# Side-chain swaps in a nanobody against a Clostridium DUF3168 protein

The target is a DUF3168 domain-containing protein from Clostridium.

Target sequence: MDIIELVAESLEPLNLDVIYGWYDKNLNDTHITYLEFDNSEGEFANDEATTEEHYITVDLWTKDSSEVTILKKEIKRLLKLGGFFYQDGADQTEPQTDGSILFHITTRWLYEENL

Starting nanobody sequence: QLQLQESGPGLVKPSETLSLTCTVSGGPVLTIFSPLGWIRQPPGKGLEWIGHISKSGQTYYNPSLENRVTISVDTSKNQFSLKLSSVTAADTAVYYCARMEWDELLPRTKAVRGQGTLVTVSS

Co-folded model of the target and the binder:
Amino acid sequence: MDIIELVAESLEPLNLDVIYGWYDKNLNDTHITYLEFDNSEGEFANDEATTEEHYITVDLWTKDSSEVTILKKEIKRLLKLGGFFYQDGADQTEPQTDGSILFHITTRWLYEENL
Amino acid sequence: QLQLQESGPGLVKPSETLSLTCTVSGGPVLTIFSPLGWIRQPPGKGLEWIGHISKSGQTYYNPSLENRVTISVDTSKNQFSLKLSSVTAADTAVYYCARMEWDELLPRTKAVRGQGTLVTVSS
């Protein structure tokens, strides 16, 4: 299972830049970053793991406040369809030196991979 | 209070290996949901993620660095390190070690990071 590819495939309908990593401040347009921040073995049989739990952050970055609510809902819908379980999130703003505001919407997800 | 301190040589010759160490004080080097990693800022450019290591010991690297990166942890010294092999002038940057802190009550817009250290790749 390639979790990096699965996230990108799940979010493809948004038609946005979806970038693996912590940051991409070189993009001026609305974009998504994502990253696996940990994993662990889940269920066991015969002393061997049968599942792996993947913990993923998926972050929306936009300067367009009108997009925040709609894109957040679509991200959550698409990831749930992709088999991801929503954990929590945070909505933040970052004032920029040019007077604009960068909206940063963090969502955290669990995916259980069968081994 | 958690503090991160980068150390290592500021000048590296082309084709050699860049090696940096981050010393963590005020808390453990590995925690749940707070990965430790390396980011860099080339002159005049934005921040670039290099890679990170999780509490489970799983490493995650920026694919653009083409397996030139190794991140490791020494929990007995509360340190973690970066090795970037086969460097070129394009690898000149300010390097930061960083922790991404995840707390719903205290959301973070940026990783907690050290002061940074400039590494210049020049012959």

All structures and binding outcomes here are computed predictions, and none has been measured.

## Round 1: Q58K and T109V

Engineered into the starting nanobody, Q58K and T109V leave predicted binding about the same. In CDR2, Q58 rests against target N39, whereas the lysine forms a salt bridge with target E36. In CDR3, T109 lies against target Q92 and hydrogen-bonds to it through the backbone, while the valine meets target H104 and T106 instead. Each position seems to trade one interaction for another, and neither swap is kept.

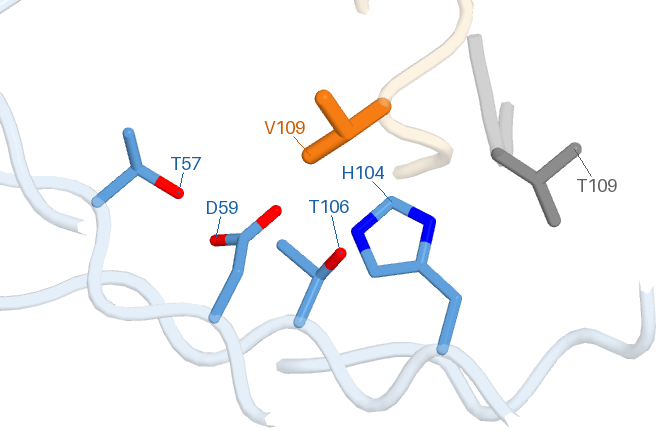
T109V near target T57, D59, H104 and T106, with the old binder laid onto the new pose, the old side chain gray, the new one orange and target residues blue. Throughout, dashed lines are the polar contacts of just the one model drawn; a bond that most other predictions lack is treated as absent in the text.

## Round 2: T109V

If T109V is made alone, the nanobody is predicted to bind about equally well. The valine again gives up target Q92 for T106, and binder W102 picks up target D88 and G89. Valine is close to threonine in shape, so the hydroxyl appears dispensable. The starting sequence remains the best design so far.

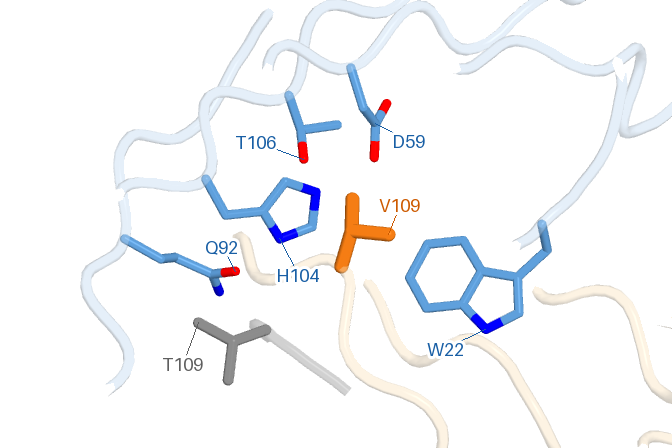
T109V among target W22, D59, Q92, H104 and T106, with the old binder superposed on the new pose.

## Round 3: Y60R and T109V

Per the model, Y60R with T109V probably lowers affinity. Y60, in CDR2, normally lies against target E36 and hydrogen-bonds to target N39, but the variant has no reliable pose to compare. Since T109V alone is neutral, the arginine is the likely cause. A positive charge might seem to suit E36, yet it apparently cannot replace the aromatic ring and its hydroxyl. The pair is dropped.

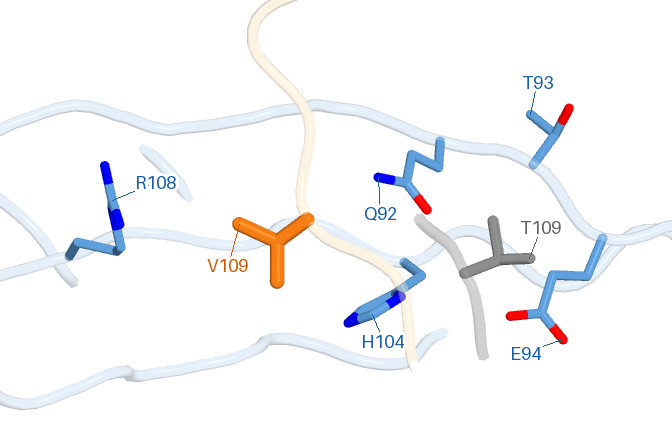
T109V near target Q92, T93, E94, H104 and R108, with the variant laid onto the earlier design's pose.

## Round 4: G37W and A98V

Built into the starting design, G37W and A98V loosen predicted binding. G37 in CDR1 only grazes target W22, while A98 in CDR3 sits against that same loop tryptophan. The variant cannot be placed with confidence. Both swaps add bulk beside W22, so crowding is plausible, though their effects cannot be separated. Neither is carried forward.

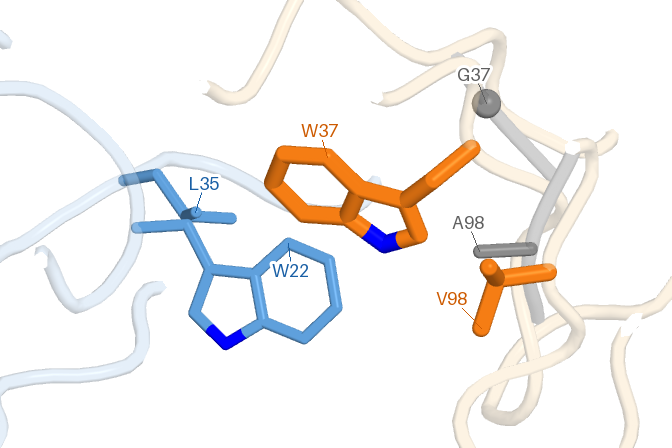
G37W and A98V beside target W22 and L35.

## Round 5: L36Q and S56F

With L36Q and S56F, the nanobody is expected to bind worse. L36 in CDR1 has no persistent target contact, but S56 in CDR2 hydrogen-bonds to target D38 and the backbone of N39. Phenylalanine has no hydroxyl for such bonds, and glutamine could disturb the nanobody's own packing. Without a dependable pose, either explanation remains open, and both swaps are discarded.

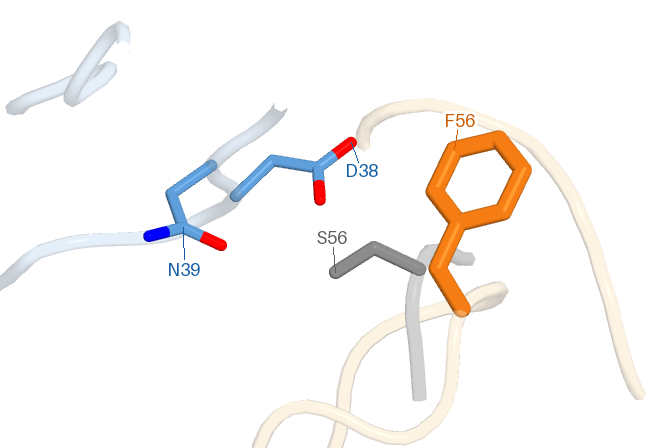
S56F beside target D38 and N39.

## Round 6: L36F and K110S

According to the model, L36F with K110S probably reduces affinity. Neither L36 nor the CDR3 residue K110 is steadily in touch with the target, and the variant's binding mode is uncertain, so the contacts do not explain this loss. The starting design stays in place.

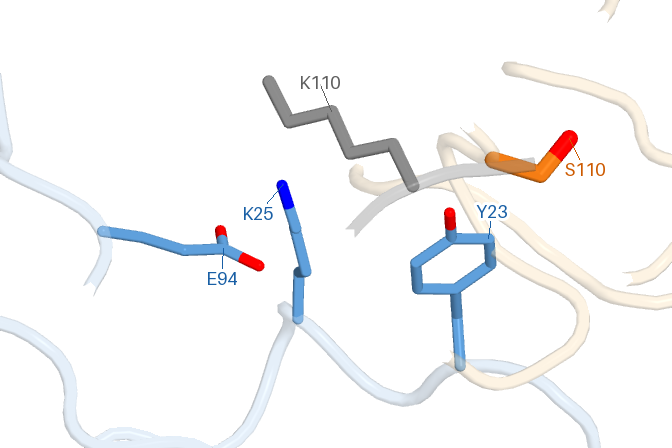
K110S with target Y23, K25 and E94, the variant superposed on the earlier design's pose.

## Round 7: A98R and P107T

Introduced together into CDR3, A98R and P107T weaken predicted binding. Beforehand, A98 touches target W22 and P107 just brushes target A90; afterwards, no trustworthy pose emerges. A long, charged arginine may not fit the alanine's space, or losing the proline may make the loop too flexible. Neither swap is retained.

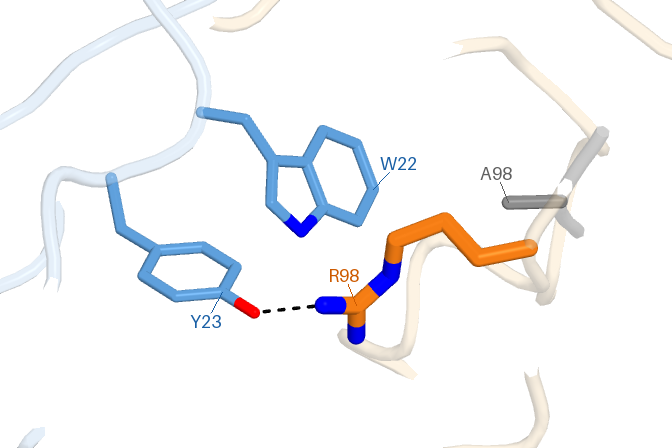
A98R next to target W22 and Y23.

## Round 8: H52L

If H52L is made, the nanobody is predicted to bind less well. H52 in CDR2 nestles against target L35 and hydrogen-bonds to the backbone of target E36. Leucine could supply the hydrophobic contact, but its side chain has nothing to offer a strand's polar backbone. That is a likely reason for the loss, although the new pose is too uncertain to confirm it. The histidine stays.

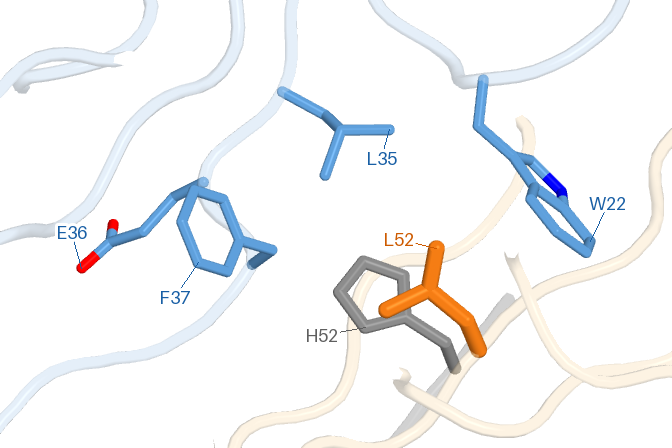
H52L with target W22, L35, E36 and F37.

## Round 9: T109V and A111E

Per the model, T109V with A111E probably boosts affinity by a large margin. A111 in CDR3 hardly reaches target W22 and Y23, whereas the longer glutamate hydrogen-bonds to Y23. V109 contacts target T106 and this time keeps the backbone bond to Q92. The gain comes even though binder Y60 loses its bond to target N39 and binder A98 eases away from W22.

Because T109V alone is neutral, the credit goes to A111E, at least in the company of valine. Both swaps are carried forward in the best design so far.

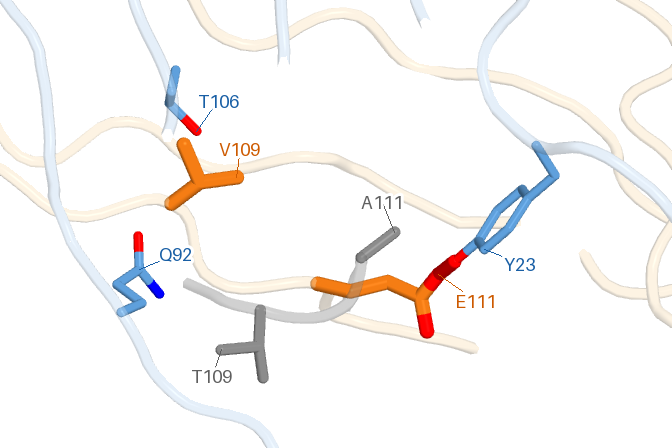
T109V and A111E with target Y23, Q92 and T106, the old binder laid onto the new pose.

## Round 10: A98L

Engineered into the best design so far, A98L loosens predicted binding. Leucine restores the packing against target W22 that the alanine has largely lost, and framework W49 gains contact with target L35. However, target Y23 loses both its contact with framework I39 and its hydrogen bond to binder E111. Filling the space beside W22 seems to come at the expense of its neighbor, so the alanine is kept.

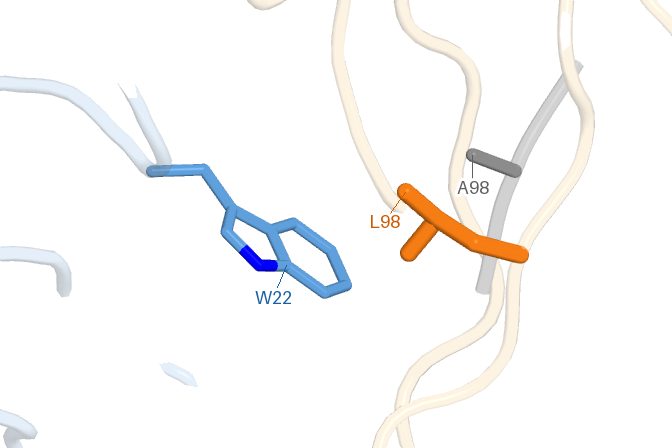
A98L beside target W22.

## Round 11: E111S

With E111S, the nanobody is expected to bind far worse. Serine still hydrogen-bonds to target Y23, so simply having that bond cannot be the whole of glutamate's advantage. Elsewhere, binder V109 loses its backbone bond to target Q92, while binder W102 gains target F37. Glutamate's reach or charge may help seat CDR3, and E111 remains.

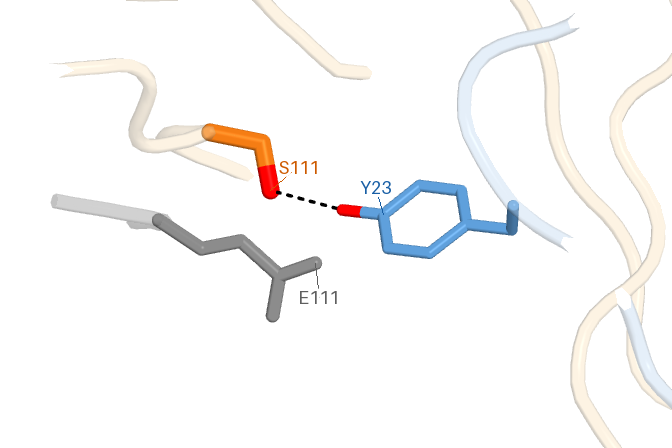
E111S beside target Y23.

## Round 12: A98F

The model suggests that A98F lowers affinity sharply. Alanine only skims target W22, and with phenylalanine there is no convincing placement of the binder. Valine and arginine at this position were each paired with another swap, but leucine and phenylalanine lose on their own, which points to a site with little spare room. A98 is retained.

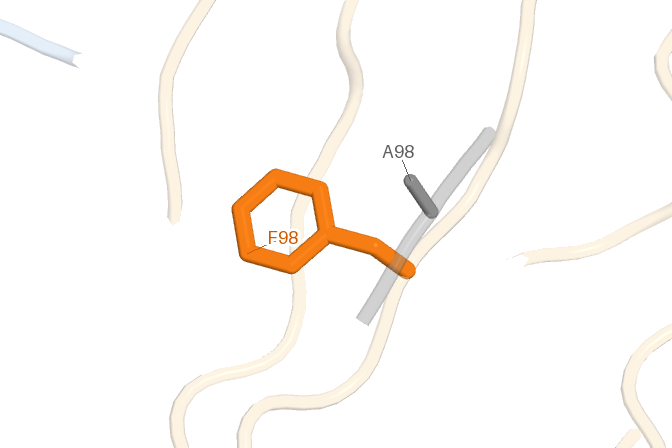
A98F, with no target residue close enough to be drawn.

## Round 13: Y60N

Placed in the best design so far, Y60N greatly weakens predicted binding. In this background the tyrosine leans on target E36 without its earlier bond to N39, and the asparagine variant yields no reliable pose. Taken with Y60R, this suggests that the broad ring is what counts, since neither polar replacement stands in for it. The tyrosine stays.

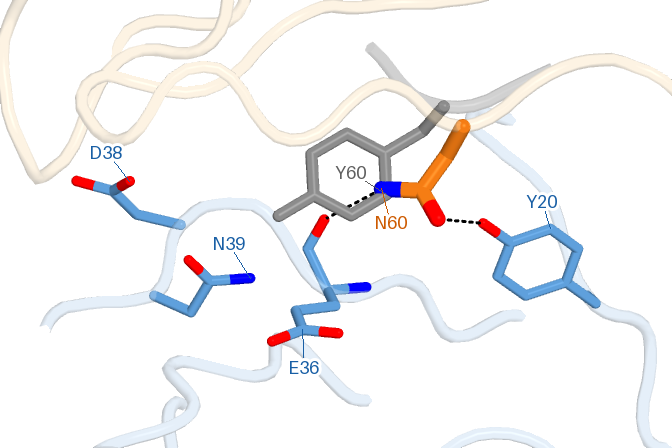
Y60N with target Y20, E36, D38 and N39.

## Round 14: P35L

If P35L is made in CDR1, the nanobody is predicted to bind better. Proline reaches only target F37, whereas leucine spans target W22, L35 and F37. A longer aliphatic side chain plausibly covers this hydrophobic patch more fully.

The surrounding interface shifts as well. Binder K55 gains a salt bridge to target D38, binder Y60 settles against that aspartate, and framework L47 moves from target Y23 to D24. Binder F33 lets go of target F37, and binder I39 of target Y23. P35L joins the best design so far.

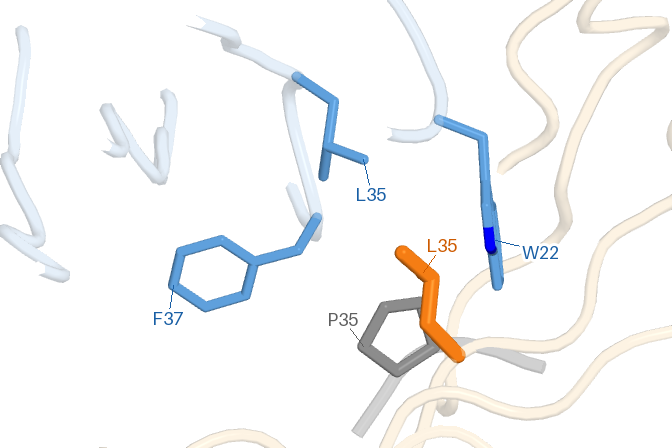
Binder P35L with target W22, L35 and F37.

## Round 15: S56T

Per the model, S56T probably cuts affinity steeply. Serine hydrogen-bonds to target D38, but threonine, despite keeping a hydroxyl, makes only glancing contact with D38 and N39. Binder S54 also loses its bond to D38, and framework I39 and L47 come away from target W22 and D24, respectively. The extra methyl group may be enough to unseat a closely fitted CDR2 loop. The swap is dropped.

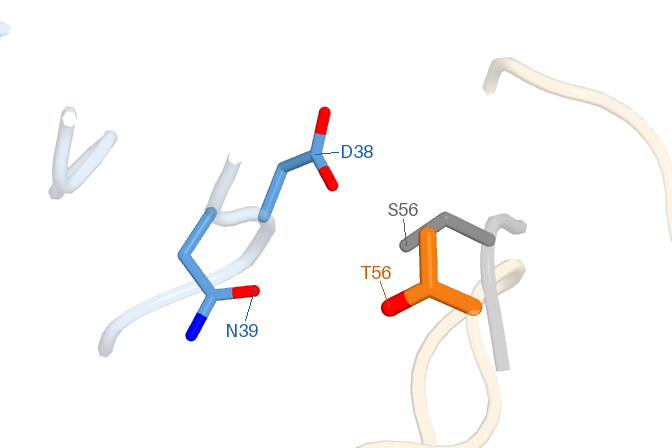
S56T beside target D38 and N39.

## Round 16: R108K

Engineered into the nanobody's CDR3, R108K loosens predicted binding. Arginine and lysine both lie against target Q92 and both carry a positive charge, so the contacts leave the difference unexplained. The flat guanidinium group might suit the glutamine better, but that is conjecture. The binder keeps its arginine.

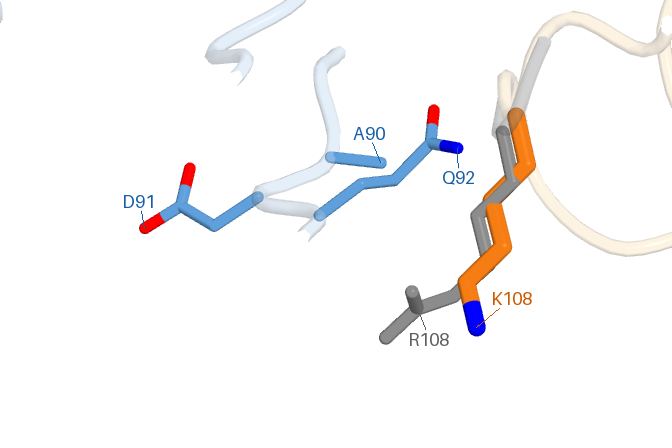
Binder R108K near target A90, D91 and Q92.

## Round 17: L36G

With L36G, the nanobody is expected to bind better. The leucine makes only marginal contact with target W22 and glycine has no lasting contact, so the effect looks indirect. Binder H52 gains a hydrogen bond to target W22, binder M100 meets target L35, and binder E111 packs against target Y23. In exchange, binder L47 leaves target D24, and target D38 loses its salt bridge with K55 and its packing against S54.

Glycine may free the CDR1 backbone so that nearby residues can settle around the target loop. Glutamine and phenylalanine, tried earlier alongside other swaps, would offer no such freedom. L36G is carried forward.

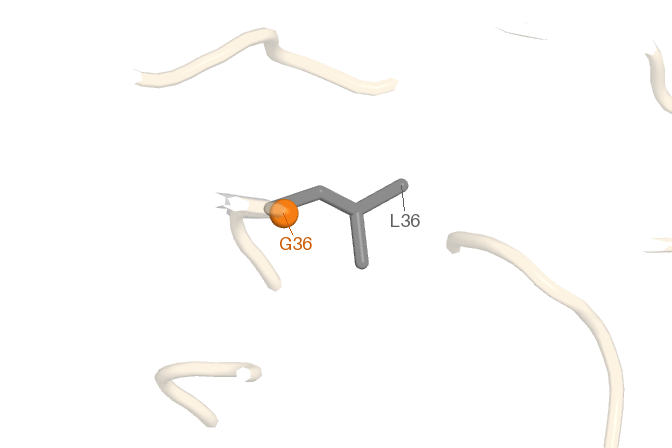
L36G, with no target residue near enough to be shown.

## Round 18: E111M

According to the model, E111M probably lowers affinity a great deal. Glutamate rests on target Y23, while methionine touches both W22 and Y23, yet over in CDR2 binder S54 loses its hydrogen bond to target D38. Methionine has comparable reach and serine can hydrogen-bond, but both, like alanine, fall well short. The carboxylate itself therefore seems to matter, although no salt bridge appears to account for it. E111 is kept.

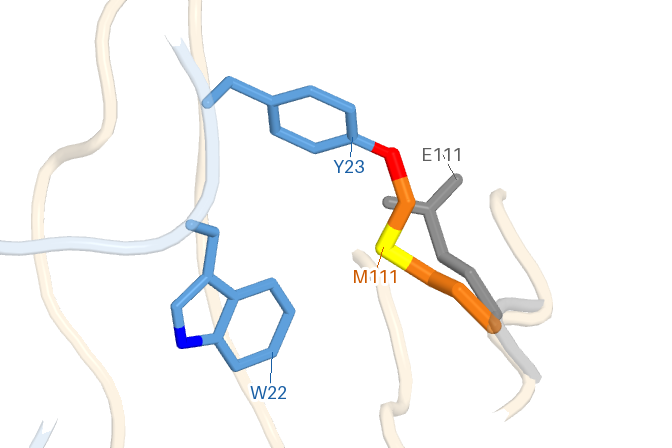
E111M beside target W22 and Y23.

## The best design overall

The top-ranked variant is the one from round 17, carrying P35L, L36G, T109V and A111E. It is predicted to bind far better than the starting nanobody, and its interface is modelled with confidence.

Final sequence: QLQLQESGPGLVKPSETLSLTCTVSGGPVLTIFSLGGWIRQPPGKGLEWIGHISKSGQTYYNPSLENRVTISVDTSKNQFSLKLSSVTAADTAVYYCARMEWDELLPRVKEVRGQGTLVTVSS

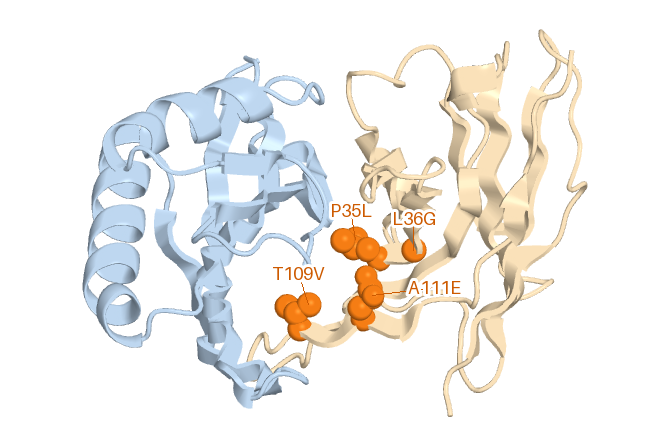
The whole final complex, with the target pale blue, the binder pale orange and the side chains that differ from the start as orange spheres.

## What this target wants from a binder

The predictions favor close hydrophobic cover for target W22, L35 and F37. Leucine at binder position 35 does this better than proline, and is joined by M100 and W102, while framework W49 and P63 extend the contact to target Y20. Extra bulk nearby is disfavored: position 98 does best as alanine, and position 36 as glycine.

Along the target strand from E36 to N39, the predictions favor precisely fitted polar groups in CDR2. That means histidine at 52 for the E36 backbone and W22, small serines at 54 and 56 for D38, and tyrosine at 60 to lie along the strand and hydrogen-bond to it. Leucine at 52, threonine at 56, and arginine or asparagine at 60 are best avoided.

In CDR3, the strongest modelled preference is for glutamate at 111, beside target Y23, over alanine, serine or methionine. Binder position 108 does better with arginine than lysine against target Q92, while position 109 bonds to Q92 through its backbone and, in the starting design, accepts threonine or valine. Throughout, neither an added contact nor a conservative-looking swap guarantees that predicted affinity will hold.